Redesigning an antibody against a bacterial DUF3224 protein

The target was a bacterial DUF3224 domain-containing protein: MNAKGTFTIEFRPEPPLDQADGITLARMSGDKRFSGPLEAESAVHMLSARASEHDSAAYVAIERVVGTLGGKRGSFVLVHRGVSDRGQLALTVAVVPDSGTGALRGLSGEMAIAIEDGAHHYDFEYSLPS

The starting binder was an antibody Fv, with heavy (HC) and light (LC) variable domains: VH: QVQLQESGAELVRPGASVKLSCKASGYSFNTSGFNWVKQRPGQGLEWIGNIGTYSGNTNYNQKFKDKATLTVDKSSNTAYIQLSSPTSEDSAVYYCTRLGMFRYYWGQGTTLTVSA VL: DIQLTQSPALMSASPGEKVTMTCSASSSVKLVYWYQQKPRSSPKPWIYLAYFLDSGVPARFSGSGSGTSYSLTISSMEAEDAATYYCQQNKLGLLTFGGGTKLELK

Computed backbone of the complex, before any changes:
């Protein structure tokens, strides 16, 4: 099954946790609103590292998404792993196993993201048990 | 590496059509939008507008809505700005810039000179 | 329509002095960026997301603030820091630049 739509995010950046020798470690949070077949909200919690010499970076994030997916109400957790190798971005966003609740119990899937100014786009490929 | 390569300097006559380009490379994941920024000699930075390569959506600064037309060629990951009826007021450096995941990448700028 | 006002428009500092400049928004913003520009050069990304130093930016720089008030601080002025600094915000895909603060070496 597939769901495509948009999301907005309001980041709440925080001062760096550590900053030395061209390396920055940071924590930030954000509030997300999804629109389309996924109608939901989440709070995202993020840790990042940046190596400034060659513009490489990584982040991990966890977010609990609460709302409806294809008309089914519940919640689930997404885990993010993004790596930028000198600007080449590799990003995975996947449903944490067994994190689905309500009508979303047994949800699995992966989400692709397109980053644009304003609203970002999601392409969520998912499965639900029958 | 992420790179934004802008077209070379342009010298045009008033009223002649002009179209500047910005090619993005070094992205292996979904592309973001392109922003265009104008800077006249000795002046500050002015945002012109942006276009989304995924959506095709545009946003314009109202000051430039009748001056600039933004387009994109998704297959070549290239953004364009077309300036209608150029005048000396359009003589400036034009930058393209693009939001990655957290930060902006900038092109080197294209100098446009509009002369008689 | 969000407006950014930078102050002061012009300032000077001697080597070793602490420098602070401000960027005020007409309404609350979250995504704030700073740029350094020297004469005859393109703007260089300097601070992103209000707090984070971009590539190659010396540790004497920092960013702070929230809501409608953001600041760029240099803990100890160096000659190479003389430049014009611009702030920028992005709210729902609509970008605004401040008018700039020109920092001169005294």
């Amino acid at each position: 099954m597939n769901a495509k739509g948009t999301f907005t995010i309001e980041f709440r950046p925080e001062p760096p946790l550590d900053q030395a020798d061209g390396i920055t470690l940071a924590r930030m949070s954000g509030d997300k609103r999804f629109s389309g077949p996924l109608e939901a909200e989440s709070a995202v919690h993020m840790l990042s590292a940046r190596a400034s010499e060659h513009d490489s970076a990584a982040y991990v994030a966890i977010e609990r998404v609460v709302g409806t997916l294809g008309g089914k109400r519940g919640s689930f957790v997404l885990v993010h792993r993004g790596v930028s190798d000198r600007g080449q971005l590799a990003l995975t966003v996947a449903v944490v196993p067994d994190s689905g609740t309500g009508a979303l119990r047994g949800l699995s899937g992966e989400m692709a993201i397109a980053i644009e100014d304003g609203a970002h786009h999601y392409d969520f490929e998912y499965s639900l048990p029958s | 590496q992420v790179q934004l390569q802008e077209s070379g300097a342009e010298l045009v006559r008033p009223g002649a059509s002009v179209k500047l380009s910005c090619k993005a490379s070094g992205y292996s994941f979904n592309t973001s939008g392109f922003n265009w920024v104008k800077q006249r000699p000795g002046q500050g930075l002015e945002w012109i507008g942006n276009i989304g390569t995924y959506s095709g959506n545009t946003n314009y600064n109202q000051k430039f809505k009748d001056k600039a037309t933004l387009t994109v060629d998704k297959s070549s990951n290239t953004a364009y700005i077309q300036l209608s009826s150029p005048t000396s007021e359009d003589s400036a450096v034009y930058y393209c810039t693009r939001l990655g995941m957290f930060r902006y990448y900038w092109g080197q700028g294209t100098t446009l000179t509009v002369s008689a | 329509d969000i407006q950014l006002t930078q102050s002061p428009a012009l300032m000077s500092a001697s080597p070793g002095e602490k420098v602070t400049m401000t960027c005020s928004a007409s309404s609350s913003v979250k995504l704030v960026y700073w740029y350094q520009q020297k004469p005859r050069s393109s703007p260089k990304p300097w601070i992103y997301l209000a707090y984070f130093l971009d590539s190659g930016v010396p540790a004497r720089f920092s960013g702070s603030g929230s809501g409608t008030s953001y600041s760029l601080t240099i803990s100890s002025m160096e000659a190479e820091d003389a430049a014009t600094y611009y702030c920028q915000q992005n709210k729902l895909g609509l970008l605004t630049f401040g008018g700039g603060t020109k920092l001169e070496l005294k």

The site spanned several target strands and their loops. HC CDR-H1 and CDR-H2 hydrogen-bonded to the target loop containing I115, E116 and D117. CDR-H3 covered target F11, M46 and Y59 and reached the charged R50 and D55, while LC CDR-L2 lay against target P13, P15 and A26.

All structures here, and all gains, losses and ties in binding, were computed rather than measured. Binder residues carry an HC or LC label, and unlabelled ones belong to the target. Numbering is sequential along each chain. Each variant was built from and compared with the current lead, initially the starting design.

The first substitution, HC M to V at position 101, was predicted to be neutral. This CDR-H3 methionine had rested against Y59 and I115. The shorter valine instead touched D55 and made a backbone hydrogen bond to it, while HC R103 and HC Y105 lost their bonds to that aspartate. The exchanges may have cancelled out, and methionine stayed.

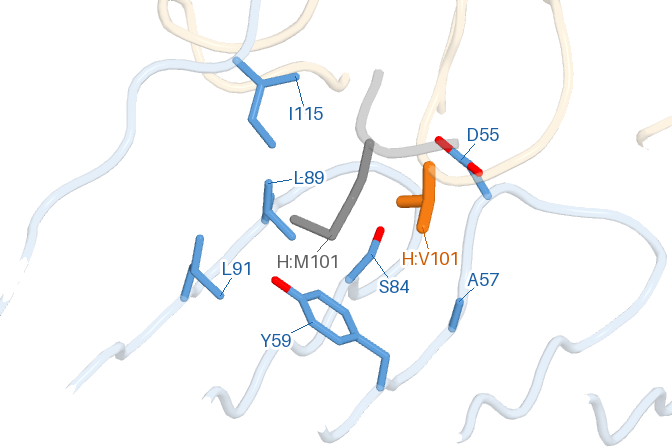
HC M to V at position 101, with the old side chain gray, the new one orange and target residues, including D55, Y59 and I115, blue. Each close-up shows one of several predicted models, with close polar atoms joined by dashes; the text follows the consensus of the predictions, so the two can differ.

Pairing LC L to R at position 31 with LC Y to W at position 48 left predicted binding about the same. The CDR-L1 leucine had contacted F11, whereas arginine only grazed D117. The framework aromatic switched partners from R50 to M28. Neither substitution was kept.

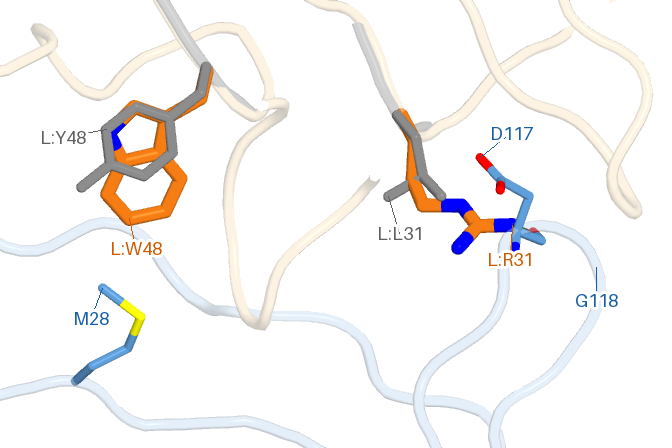
LC L to R at position 31 and Y to W at position 48 near M28, D117 and G118, with the old binder overlaid on the new pose.

HC Y to D at position 27, together with LC Y to N at position 48, was also predicted to be neutral. The CDR-H1 position merely skirted G87 and Q88 with either side chain. The smaller asparagine gave up most of the tyrosine's contact with R50, but HC F102 gained contacts with R50 and A57, perhaps compensating. The current lead stood.

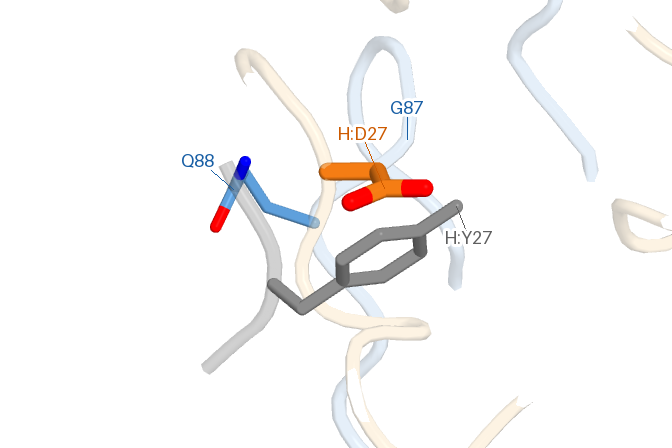
HC Y to D at position 27 beside G87 and Q88.

With LC G to L at position 93, the modelled interaction held steady. This CDR-L3 position lay at the fringe, near D117, before and after. The pose shifted, however, and HC backbone hydrogen bonds to I115 and E116 gave way to bonds with D117. Glycine was retained.

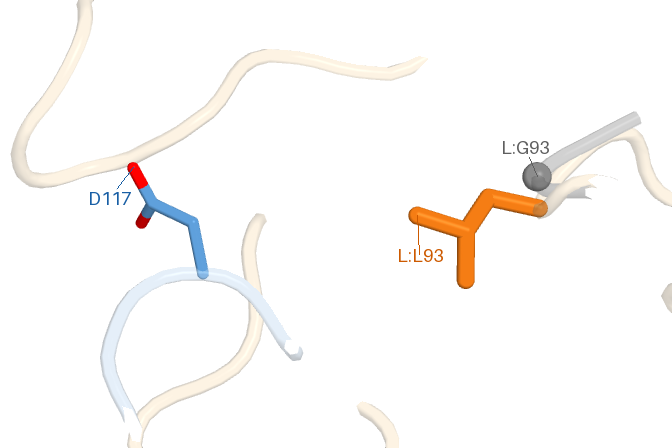
LC G to L at position 93 near D117, with the old binder overlaid on the new pose.

HC S to I at position 55 was predicted to diminish binding sharply. The CDR-H2 serine had hydrogen-bonded to E116 through both backbone and side chain. Isoleucine made only a backbone bond to D117. Replacing a hydroxyl with a bulky hydrocarbon probably deprived the glutamate of a well-matched partner, and the variant was dropped.

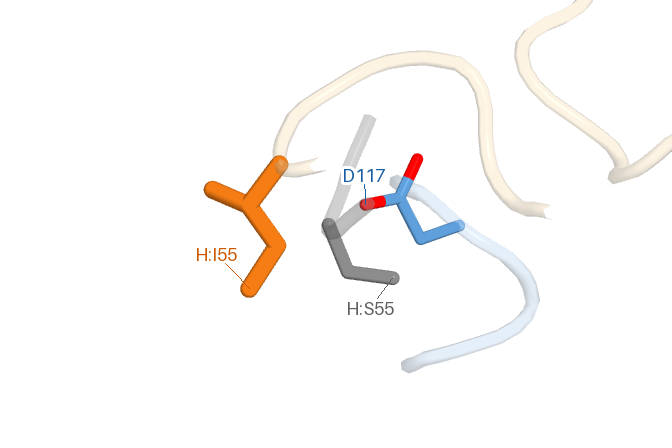
HC S to I at position 55 near D117, with the old binder overlaid on the new pose.

For LC L to G at position 53, the predicted effect was positive. The CDR-L2 leucine had leaned on Q19, while glycine scarcely reached Q19 or R50. Contacts appeared elsewhere: HC Y54 with E116, HC F102 with A57, and LC K30 with R12. Glycine's flexibility may have helped the binder settle, but the local contacts did not explain the gain. This variant became the current lead.

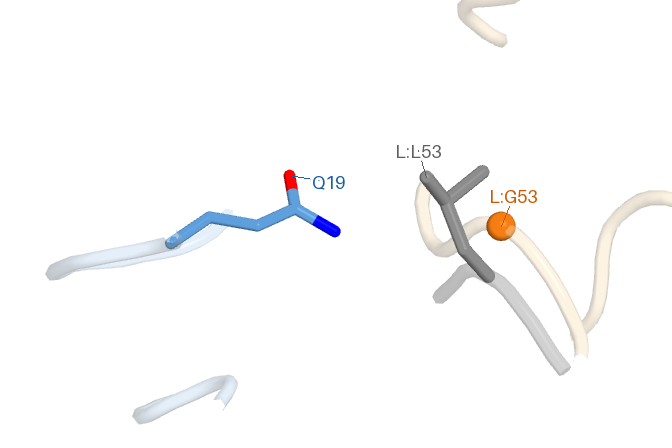
LC L to G at position 53 beside Q19.

HC G to D at position 52 made the modelled interaction much weaker. The CDR-H2 glycine had sat just within reach of E116, and aspartate found no stable partner. The pose moved, and HC T53 and HC Y54 lost their backbone bonds to E116. Added bulk or repulsion from the acidic loop could have been responsible. Glycine stayed.

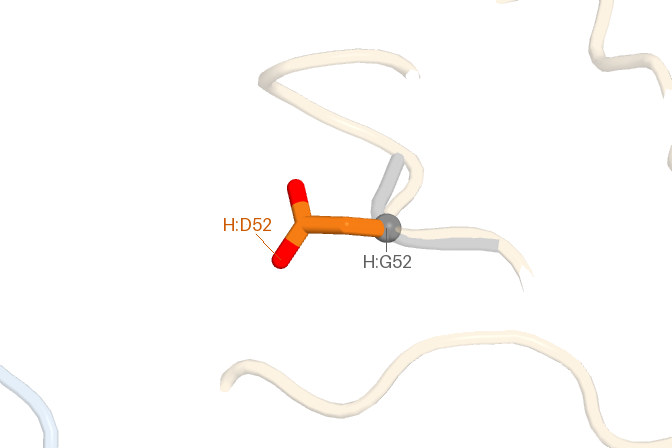
HC G to D at position 52, with the old binder overlaid on the new pose and no target residue close enough to draw.

The next variant combined HC S to G at position 32 with HC M to F at position 101, and was predicted to boost binding. Glycine preserved the serine's backbone-to-backbone bond with I115. In the current lead, the methionine had contacted A57 and Y59, and phenylalanine extended this to A58 and L89. A broad ring plausibly covered this largely nonpolar patch better than methionine or the earlier valine, though neither new substitution was tested alone. Both were carried forward.

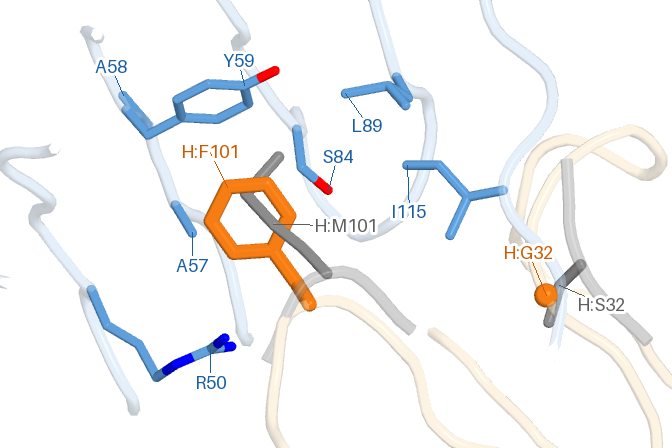
HC M to F at position 101 and S to G at position 32 among target residues including A57, A58, Y59, L89 and I115.

LC L to V at position 49 plus LC Y to W at position 51 was predicted to be strongly deleterious. In CDR-L2, valine lost the leucine's contact with P13. The tyrosine had run along P13, E14 and P15, whereas tryptophan met P13 and M28. The binder shifted, and HC F102 lost M28 and M46. The original pair probably fitted this proline-rich stretch better, but the penalty could not be assigned to either substitution. Both were discarded.

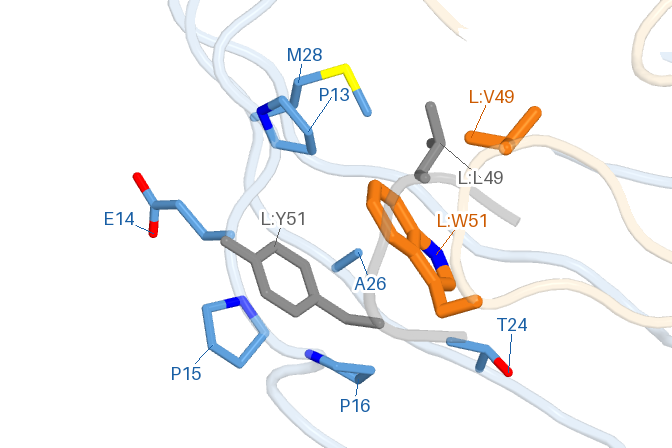
LC Y to W at position 51 and L to V at position 49 near target residues including P13, E14, P15 and M28.

Combining LC F to M at position 52 with LC G to L at position 93 had a large negative predicted effect. Methionine kept the CDR-L2 ring's contacts with P16 and A26 but lost T24, and the CDR-L3 position remained peripheral, near G118. HC G32 also lost its bond to I115. Because the leucine alone had been neutral, losing the ring was the likelier cause, although that earlier test used a different lead. Neither substitution was adopted.

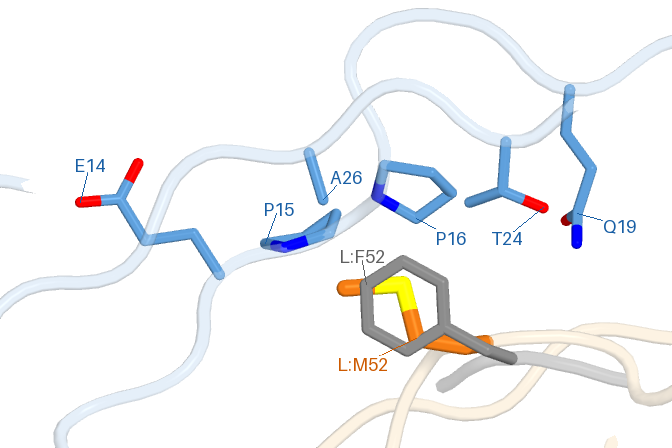
LC F to M at position 52 near target residues including P16, T24 and A26.

HC R to M at position 103 was predicted to diminish binding. This CDR-H3 arginine had lain against R50, despite their like charges, and formed a salt bridge with D55. Methionine kept the R50 contact but could not form the bridge, and HC F102 lost M28 and M46. Since earlier neutral variants had also lost that bridge, the disturbed packing may have contributed. Arginine remained.

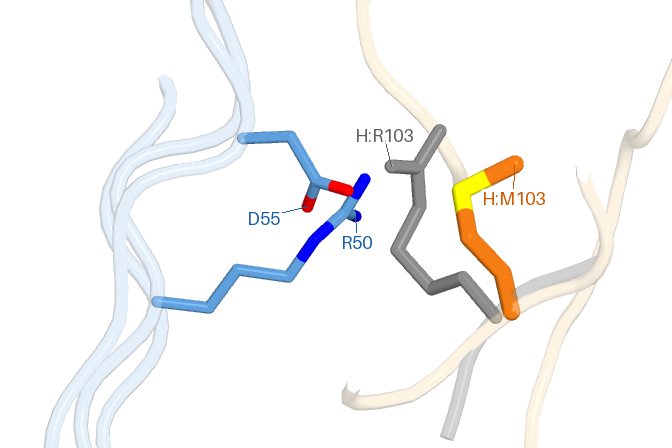
HC R to M at position 103 beside R50 and D55.

After HC Y to S at position 105 and LC G to T at position 93, the modelled interaction got far weaker. The CDR-H3 tyrosine had touched and hydrogen-bonded to D55, and the glycine had brushed D117 and G118. Neither replacement held a steady contact. The pose shifted, breaking HC backbone bonds to I115 and E116. Serine was probably too short to reach D55, but the threonine could also have mattered. The current lead was unchanged.

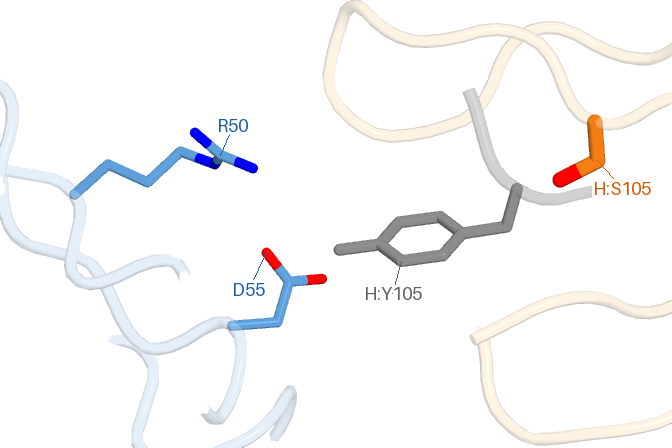
HC Y to S at position 105 near R50 and D55.

LC K to Y at position 30 was predicted to be beneficial. The CDR-L1 lysine had contacted R12 alone, while tyrosine lay against both E10 and R12. Its ring likely offered these long side chains a broader surface while removing a positive charge beside the arginine. It joined the current lead.

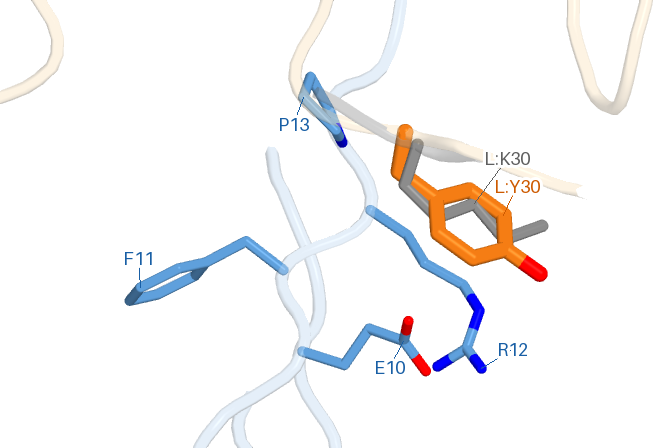
LC K to Y at position 30 beside E10, F11, R12 and P13.

HC Y to R at position 105, combined with LC G to L at position 53, made the modelled interaction stronger. Arginine replaced the tyrosine's hydrogen bond to D55 with a salt bridge, offering reach and charge that serine had lacked. The restored leucine only grazed Q19, where glycine had by then no steady contact. Elsewhere, HC S28 gained hydrogen bonds to the backbones of G87 and L89. The salt bridge was a plausible source of the gain, though it was not isolated. Both substitutions were kept.

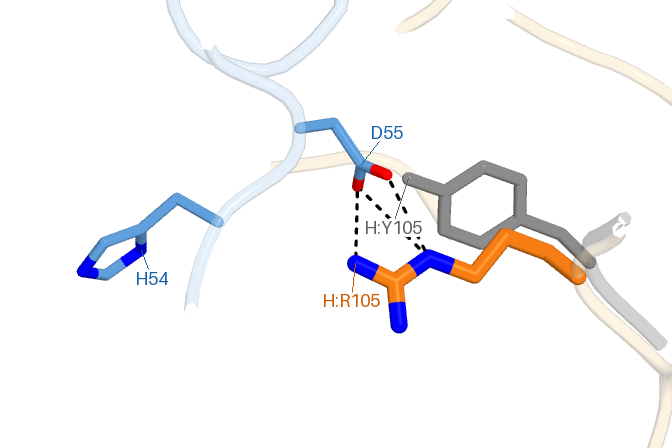
HC Y to R at position 105 beside H54 and D55.

That variant was the best overall, with a confidently modelled interface and much stronger predicted binding than the start. It differed from the start at HC G32, HC F101, HC R105 and LC Y30: VH: QVQLQESGAELVRPGASVKLSCKASGYSFNTGGFNWVKQRPGQGLEWIGNIGTYSGNTNYNQKFKDKATLTVDKSSNTAYIQLSSPTSEDSAVYYCTRLGFFRYRWGQGTTLTVSA VL: DIQLTQSPALMSASPGEKVTMTCSASSSVYLVYWYQQKPRSSPKPWIYLAYFLDSGVPARFSGSGSGTSYSLTISSMEAEDAATYYCQQNKLGLLTFGGGTKLELK

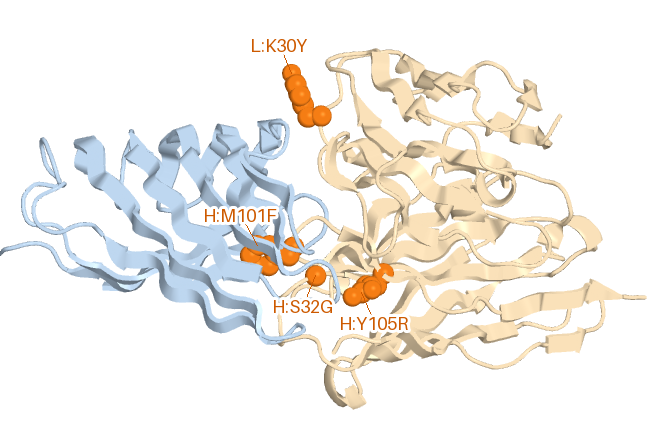
The whole final complex, with the target pale blue, the binder pale orange and side chains that differ from the start as orange spheres.

Against this target, the predictions favored backbone hydrogen bonds to I115 and E116, supported by a small hydroxyl side chain at HC 55 and glycine at HC 52. They favored phenylalanines at HC 101 and HC 102, over A57 to Y59 and over F11, M28 and M46 respectively, though HC 102 was never varied. Near R50 and D55 they favored arginines at HC 103 and HC 105, with the latter holding the final salt bridge. On the LC, they favored tyrosine at position 30 against E10 and R12, and leucine, tyrosine and phenylalanine at positions 49, 51 and 52 along P13 to P16.

The predictions argued against an acid at HC 52, a bulky hydrophobic residue at HC 55 and methionine at HC 103. Less certainly, because the substitutions came in pairs, they also discouraged shortening HC 105 or reshaping those three CDR-L2 side chains.